Antibody recognition of a cadherin domain from human CELSR3

The surface covered by this antibody Fv consisted mostly of loops, with a few strand residues alongside, on a cadherin domain of human cadherin EGF LAG seven-pass G-type receptor 3. All structures and binding effects described here were computed, and only experiments could confirm them.

Target sequence: VSTPFQVSVLENAPLGHSVIHIQAVDADHGENARLEYSLTGVAPDTPFVINSATGWVSVSGPLDRESVEHYFFGVEARDHGSPPLSASASVTVTVLDVNDNRPEF

Starting antibody, heavy and light variable domains: VH: EVQLVESGGGLVQPGGSLRLSCAASGFTSDFYFMHWVRQAPGKGLEWVGLINSLNLKTIYDPKFQDRATISADNSKNTAYLQMNSLRAEDTAVYYCARQEGPYMQYWGQGTLVTVSS VL: DIQMTQSPSSLSASVGDRVTITCRASRDIYTYLNWYQQKPGKAPKVLIYYASELLEGVPSRFSGSGSGTDYTLTISSLQPEDFATYYCLQVVNRRQTFGQGTKVEIK

Structure prediction before any mutation:
């Protein structure tokens, strides 16, 4: 069963930073059936990637809140059945402004 | 077993260019960042830049921005560093380093570039 | 543009000593700092990521701490294999910057 996910990430987040862990479960099986995760509805240059085995979404490129403040995409979890079955969830990532209140320069 | 092997080092005259290769083998992930890091003899580590394996976009330290080019050929599992207008201070061991998670996990053994007349 | 200042540049210590190495950033780096160890003639290897997260297989005598601009690597009881040069690396999502290194030598 999918649920909407909302998560925030700082615009200065490191490359490779873990954003959110998406897990689908098979209630009939009781263990993690070999699920393959993929991102859906993304542009080719989206700064996020998902690990197909684990479901971890990570930062794959620089973030700039002035350019894009919110990202919207789907996650599909697909089993290896015959026929294959899948579940989907929606994810919103909000890019947060870096809070730098220090005087500097 | 995974491996990174740098090549293309050697003696170069001032004003010349270098093109280093970083050949990867044994890796299963298609997504990674390949970094180039150099170290002058007896000195510290210096980050040159990186390339994203999926979209081939690059980020450079500003010191190198106008004379370094990092590229990759995914069909050969190889990343490259091209540097032009070499000077004596570019003498260094050049490493490639592969990042698949939040840090550079895998490093080659380095290739020495010597810039002298 | 973030400058990293690492101190001390070198230190001498005996086996069993507690060793502390610091890095200071020119601005807040939000704990996005990794620590690397390098032995002579070898490539660096990562010990700690995000200031305090110890990698699997790294001895528990290593620890990291800090926030804002000030970060510390601590070796609680120095072992013979720990004589090496240590580098911090800030990894805020644009360009990255190494500290100049701290050489830990046998006394």
């Amino acid at each position: 069963v999918s649920t909407p996910f909302q998560v925030s990430v700082l615009e200065n987040a490191p490359l490779g930073h873990s954003v959110i862990h998406i897990q689908a479960v098979d209630a009939d099986h009781g263990e993690n059936a070999r699920l393959e995760y993929s991102l859906t509805g993304v542009a080719p240059d989206t700064p996020f990637v998902i690990n197909s085995a684990t479901g971890w979404v990570s930062v794959s490129g620089p973030l700039d809140r002035e350019s894009v403040e919110h990202y919207f995409f789907g996650v599909e979890a697909r089993d290896h059945g015959s026929p294959p079955l899948s579940a989907s969830a929606s994810v919103t990532v909000t890019v947060l402004d870096v809070n730098d209140n220090r005087p500097e320069f | 077993e995974v491996q990174l092997v740098e090549s293309g080092g050697g003696l170069v005259q001032p004003g010349g260019s270098l093109r280093l290769s970083c050949a990867a083998s044994g890796f299963t992930s298609d997504f990674y960042f390949m970094h180039w890091v150099r170290q002058a003899p007896g000195k510290g580590l210096e980050w040159v830049g990186l390339i994203n394996s999926l979209n081939l976009k690059t980020i450079y330290d500003p010191k190198f921005q106008d004379r370094a080019t990092i590229s990759a050929d995914n069909s050969k599992n190889t990343a490259y560093l091209q540097m032009n207008s070499l000077r004596a201070e570019d003498t260094a061991v050049y490493y490639c380093a592969r990042q698949e998670g939040p840090y550079m996990q895998y490093w080659g053994q380095g290739t020495l570039v010597t810039v002298s007349s | 543009d973030i400058q990293m200042t690492q101190s001390p540049s070198s230190l001498s210590a005996s086996v069993g000593d507690r060793v502390t190495i610091t890095c200071r950033a020119s601005r807040d780096i939000y704990t996005y700092l990794n620590w690397y160890q390098q032995k002579p003639g070898k490539a660096p290897k990562v010990l700690i990521y995000y200031a305090s997260e110890l990698l699997e297989g790294v001895p528990s005598r290593f620890s990291g701490s800090g926030s804002g601009t000030d970060y510390t690597l601590t070796i609680s009881s120095l072992q013979p294999e720990d004589f090496a040069t240590y580098y911090c690396l800030q990894v805020v999502n644009r360009r990255q910057t190494f500290g100049q290194g701290t050489k830990v030598e046998i006394k």

Numbering runs sequentially along each chain, and antibody residues are marked heavy or light. At the start, light Y30, Y32, Y50, V91 and V92 gathered around target N12 to P14, with light Y50 also hydrogen bonding to target H17. Heavy F31, F33, L50 and I59 covered target L15, V49, S60 and P62, while heavy N52 and Q99 bonded to the target backbone at S60 and L15, respectively. Each variant was made from and compared with the baseline, the best design up to that point.

1. Heavy G101->E + light Y30->H was predicted to bind better and became the baseline. Light Y30, in CDR-L1, had rested against target N12 and V98. Histidine kept the V98 contact and added a hydrogen bond to N12, whose amide suits a polar ring. Heavy G101, in CDR-H3, had grazed target L15 and G16, whereas the glutamate had no lasting partner. The new bond was a plausible source of the gain, but neither substitution was tested alone.

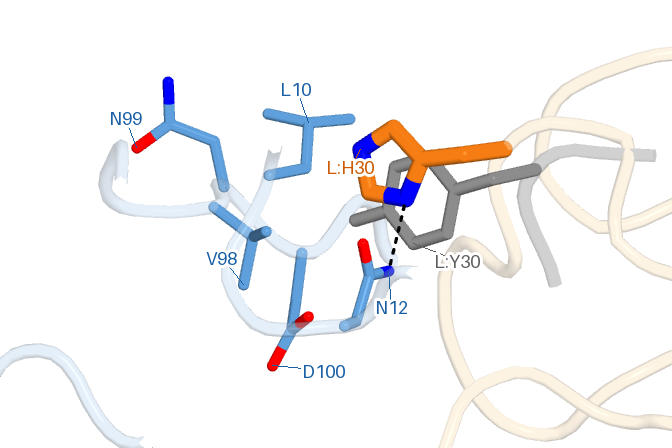
Light Y30->H is shown with target L10, N12 and V98, the old side chain in gray, the new in orange and target residues in blue. These views use one predicted model apiece and draw its polar contacts as dashes; the text follows the consensus of the predictions, so the two can differ.

2. With heavy N52->S, the modelled interaction became much weaker. This CDR-H2 asparagine had hydrogen bonded to the backbone of target S60. Serine, probably too short to bridge the gap, made no stable contact, and heavy I59 also parted from target P62.

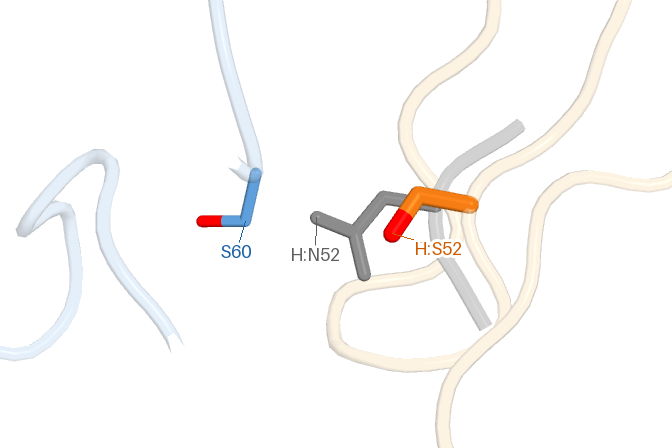
Heavy N52->S is shown beside target S60.

3. Heavy K57->R + light R27->T left predicted binding essentially unchanged and was not kept. At heavy 57, in CDR-H2, lysine and arginine both merely brushed target D45, so the opposite charges formed no firm pair. Light 27, in CDR-L1, had no steady partner in either form.

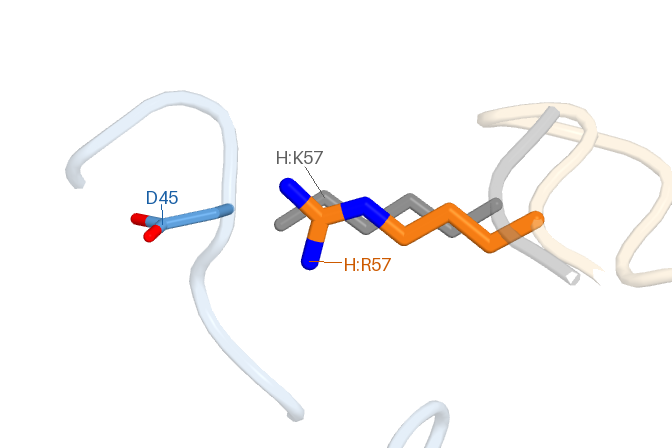
Heavy K57->R is shown near target D45.

4. The predicted effect of heavy F33->L + heavy P102->R was negative. Heavy F33, in CDR-H1, had spanned target L15 and S60, but leucine reached only L15. In CDR-H3, arginine traded the proline's contact with target G16 for a hydrogen bond to target S18. The antibody shifted: heavy F31 picked up target G16, while heavy L50 and I59 lost target L15 and P62. The added bond apparently did not repay the lost packing, although the blame could not be divided between the substitutions.

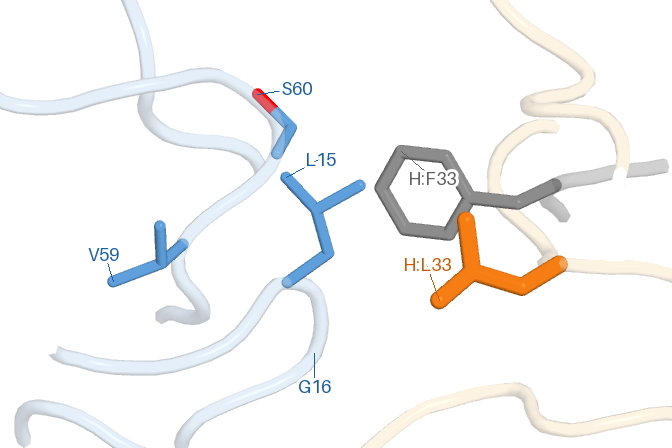
Heavy F33->L is shown with target L15, G16, V59 and S60.

5. Light Y32->H was predicted to destabilize the complex severely. This CDR-L1 tyrosine had lain across target N12, A13 and P14, and without it no reliable binding arrangement emerged. Broad aromatic rings pack well against proline and peptide backbone, and the smaller, more polar histidine probably covered this loop too poorly.

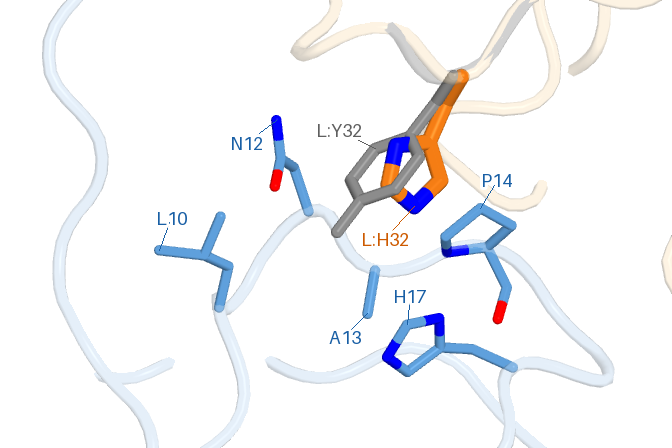
Light Y32->H, superimposed on the baseline pose, is shown with target N12, A13 and P14.

6. Light Y50->F was computed to be strongly unfavorable. The CDR-L2 tyrosine had pressed against target P14 and hydrogen bonded to target H17. The variant could not be placed on the target with confidence, so its contacts were uncertain. Since phenylalanine lacks only the hydroxyl, the bond to H17 was the likely loss.

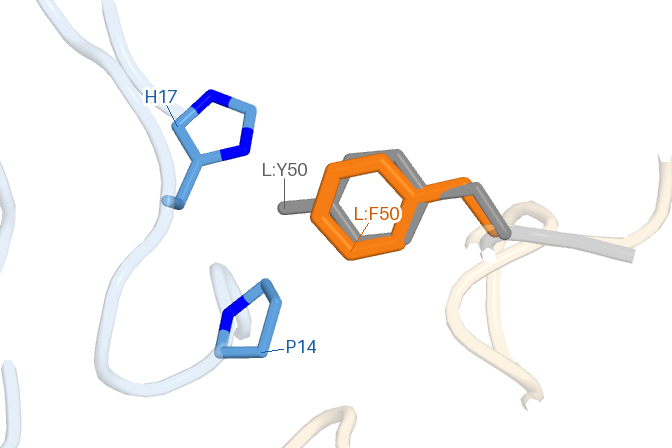
Light Y50->F is shown with target P14 and H17.

7. For light H30->I, the modelled interaction was far weaker. Isoleucine still met target V98 but could not hydrogen bond to target N12, and the contact between heavy I59 and target P62 disappeared too. Nonpolar packing alone seemed insufficient here, which supported a role for the histidine's bond without settling its share in variant 1.

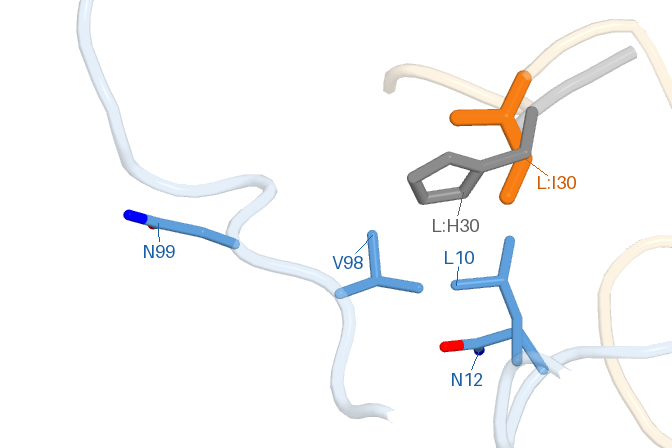
Light H30->I is shown with target L10, N12, V98 and N99.

8. Light D28->S made no appreciable difference to predicted binding, and the baseline stood. The CDR-L1 aspartate had only skimmed target N99, and serine had no regular contact. So marginal an interaction probably contributed little.

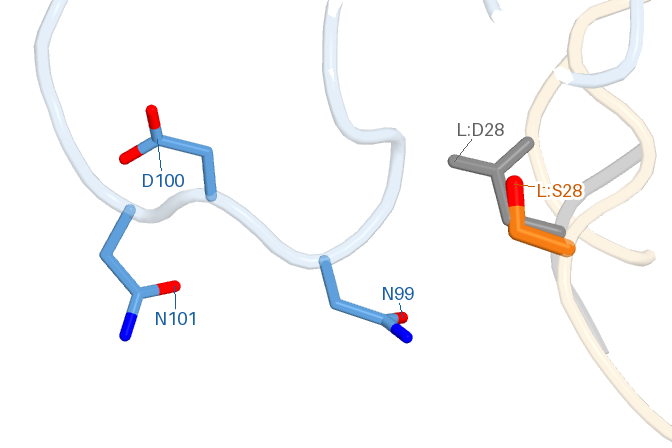
Light D28->S is shown near target N99, D100 and N101.

9. Light Y50->F + light V92->L was predicted to bind much worse. Phenylalanine retained the packing on target P14 but lost the bond to target H17. Leucine, in CDR-L3, lay against target N12 as valine had, and light R94 gained a hydrogen bond to the backbone of target L63. Given variant 6, the missing hydroxyl was enough to account for the result, and these CDR-L3 changes did not rescue it.

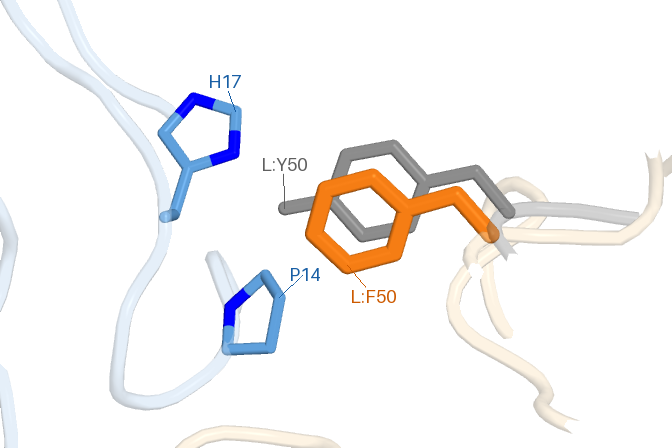
The light Y50->F substitution of this pair is shown with target P14 and H17.

10. The predicted effect of light V92->I was neutral, so valine stayed. Both side chains leaned on target N12. An extra nonpolar carbon apparently had little to gain beside that polar residue.

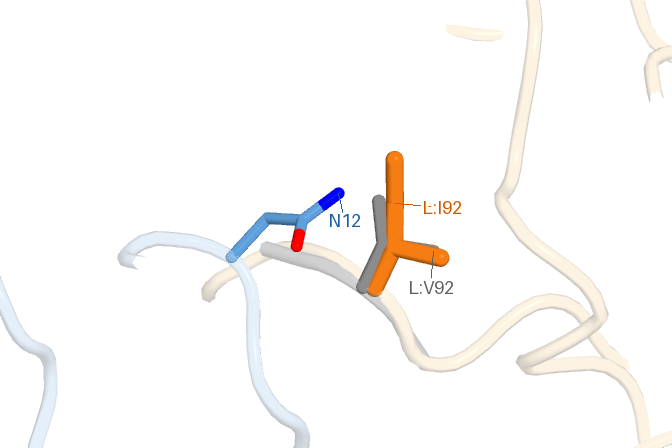
Light V92->I is shown beside target N12.

11. Heavy F33->I + light R27->N was computed to be unfavorable. Like leucine before it, isoleucine held target L15 but not S60, and heavy I59 again lost target P62. Light 27 remained without a stable contact. Although neither heavy 33 substitution was tested alone, the repeated pattern suggested that spanning L15 and S60 took the breadth of a ring.

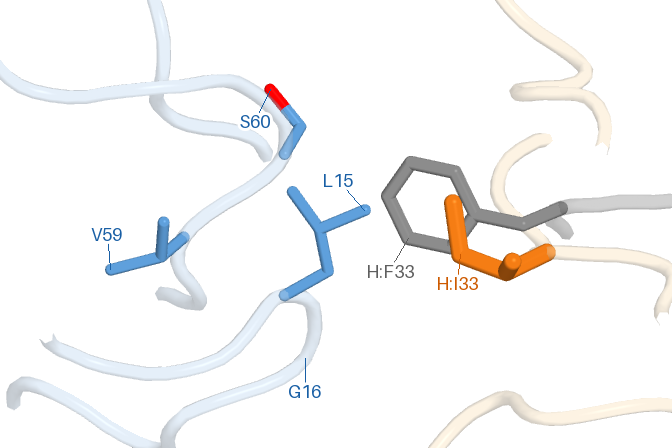
Heavy F33->I is shown with target L15, G16, V59 and S60.

12. With heavy L50->F, the predicted effect was strongly negative. Leucine, at the base of CDR-H2, had made a hydrophobic contact with target L15, whereas the variant yielded no trustworthy model of the complex. The larger, rigid ring may have crowded a site already shared with heavy F33.

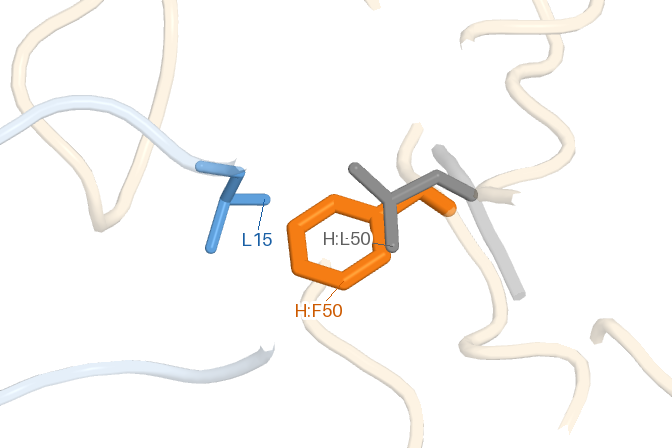
Heavy L50->F is shown beside target L15.

13. Light V92->S was predicted to stabilize the complex and was carried forward. Serine gave up valine's packing on target N12 and only lightly touched target N12 through L15. The gains appeared nearby: light N93 and R94 each hydrogen bonded to the backbone of target L63, and light Y32 reached target L10. A small polar side chain may have let CDR-L3 settle closer, a benefit that the bulkier isoleucine had not offered.

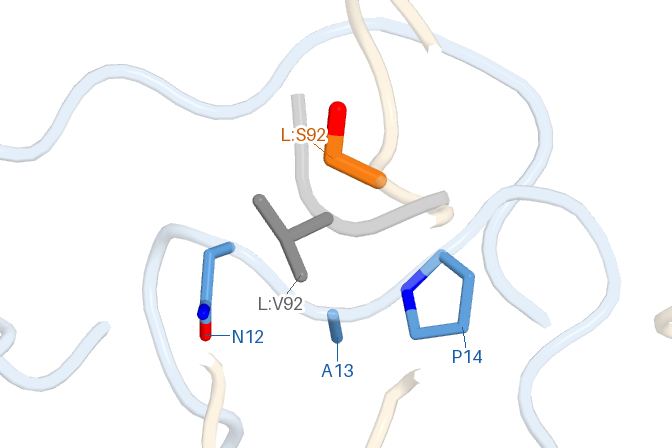
Light V92->S is shown with target N12, A13 and P14.

14. The modelled interaction grew stronger with light E53->R, which joined the baseline. Neither side chain at this CDR-L2 position held a target contact. Elsewhere, light S92 gained a backbone-to-backbone hydrogen bond with target L15, and light R94 came to rest on target P62. The charge reversal may have suited this acidic domain at long range, but no direct contact explained the gain.

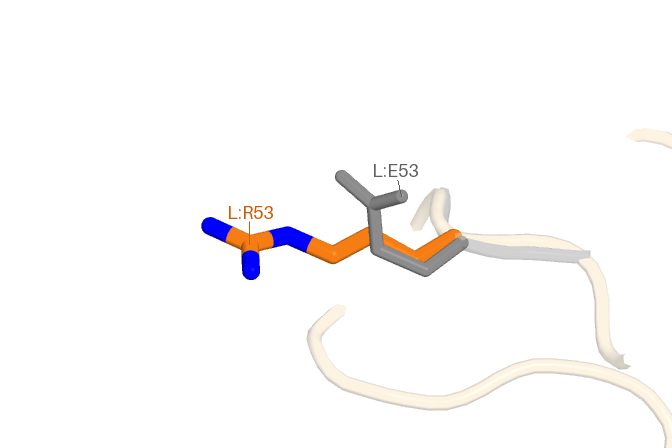
Light E53->R is shown with no target residue close enough to draw.

15. Heavy L54->P was predicted to bind worse. The CDR-H2 leucine had only a glancing contact with target V49, which proline lost, and heavy F31 also came away from target S60. Proline restricts the backbone and lacks an amide hydrogen, so it may have distorted the loop and disturbed its neighbors.

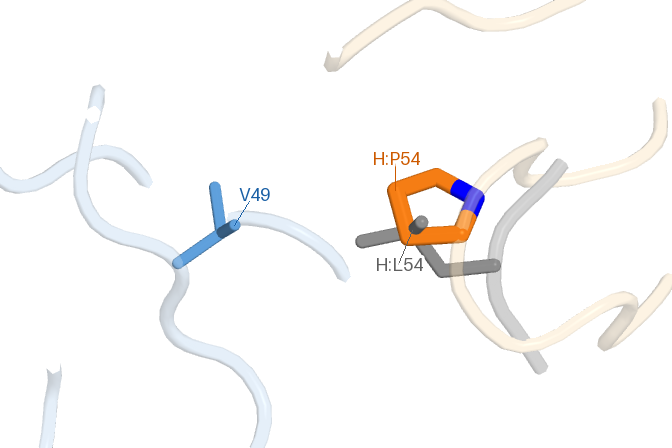
Heavy L54->P is shown near target V49.

16. Light R94->Y was predicted to destabilize the complex. Tyrosine preserved the packing on target P62 but not arginine's hydrogen bond to the backbone of target L63. Light S92 also lost its bond to target L15, and light N93 its bonds to the backbone of target E11 and A13. The long, flexible donor thus seemed to brace a network across CDR-L3.

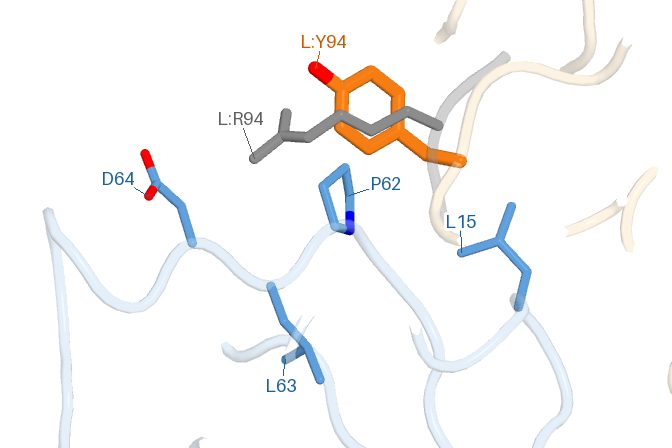
Light R94->Y is shown with target L15, P62, L63 and D64.

The best design overall was variant 14, carrying heavy G101->E + light Y30->H + light V92->S + light E53->R. It was predicted to bind far better than the starting antibody, and its interface was modelled with confidence.

Final antibody: VH: EVQLVESGGGLVQPGGSLRLSCAASGFTSDFYFMHWVRQAPGKGLEWVGLINSLNLKTIYDPKFQDRATISADNSKNTAYLQMNSLRAEDTAVYYCARQEEPYMQYWGQGTLVTVSS VL: DIQMTQSPSSLSASVGDRVTITCRASRDIHTYLNWYQQKPGKAPKVLIYYASRLLEGVPSRFSGSGSGTDYTLTISSLQPEDFATYYCLQVSNRRQTFGQGTKVEIK

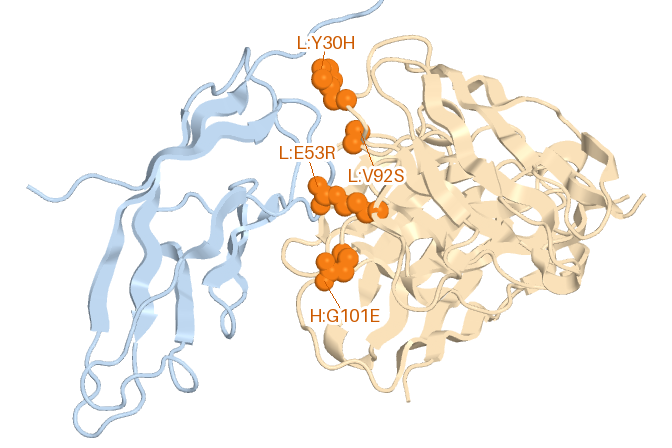
The final complex is shown with the target in pale blue, the antibody in pale orange and the substituted side chains as orange spheres.

Taken together, the predictions favored aromatic cover and well-placed hydrogen bonds along target N12 to H17: a polar ring at light 30 for N12, a broad tyrosine at light 32, and a tyrosine at light 50 with its hydroxyl available to H17. Around target L15 and S60, they favored phenylalanine at heavy 33, leucine at heavy 50 and the reach of asparagine at heavy 52. In CDR-L3, a small serine at light 92 accompanied light N93 and R94, which bonded to exposed backbone at target E11, A13 and L63. Arginine was preferred to glutamate at light 53, while the changes at light 27, light 28 and heavy 57 appeared to matter little. The predictions argued against removing hydrogen-bonding groups, shrinking the rings at light 32 or heavy 33, adding bulk at heavy 50, and placing proline at heavy 54.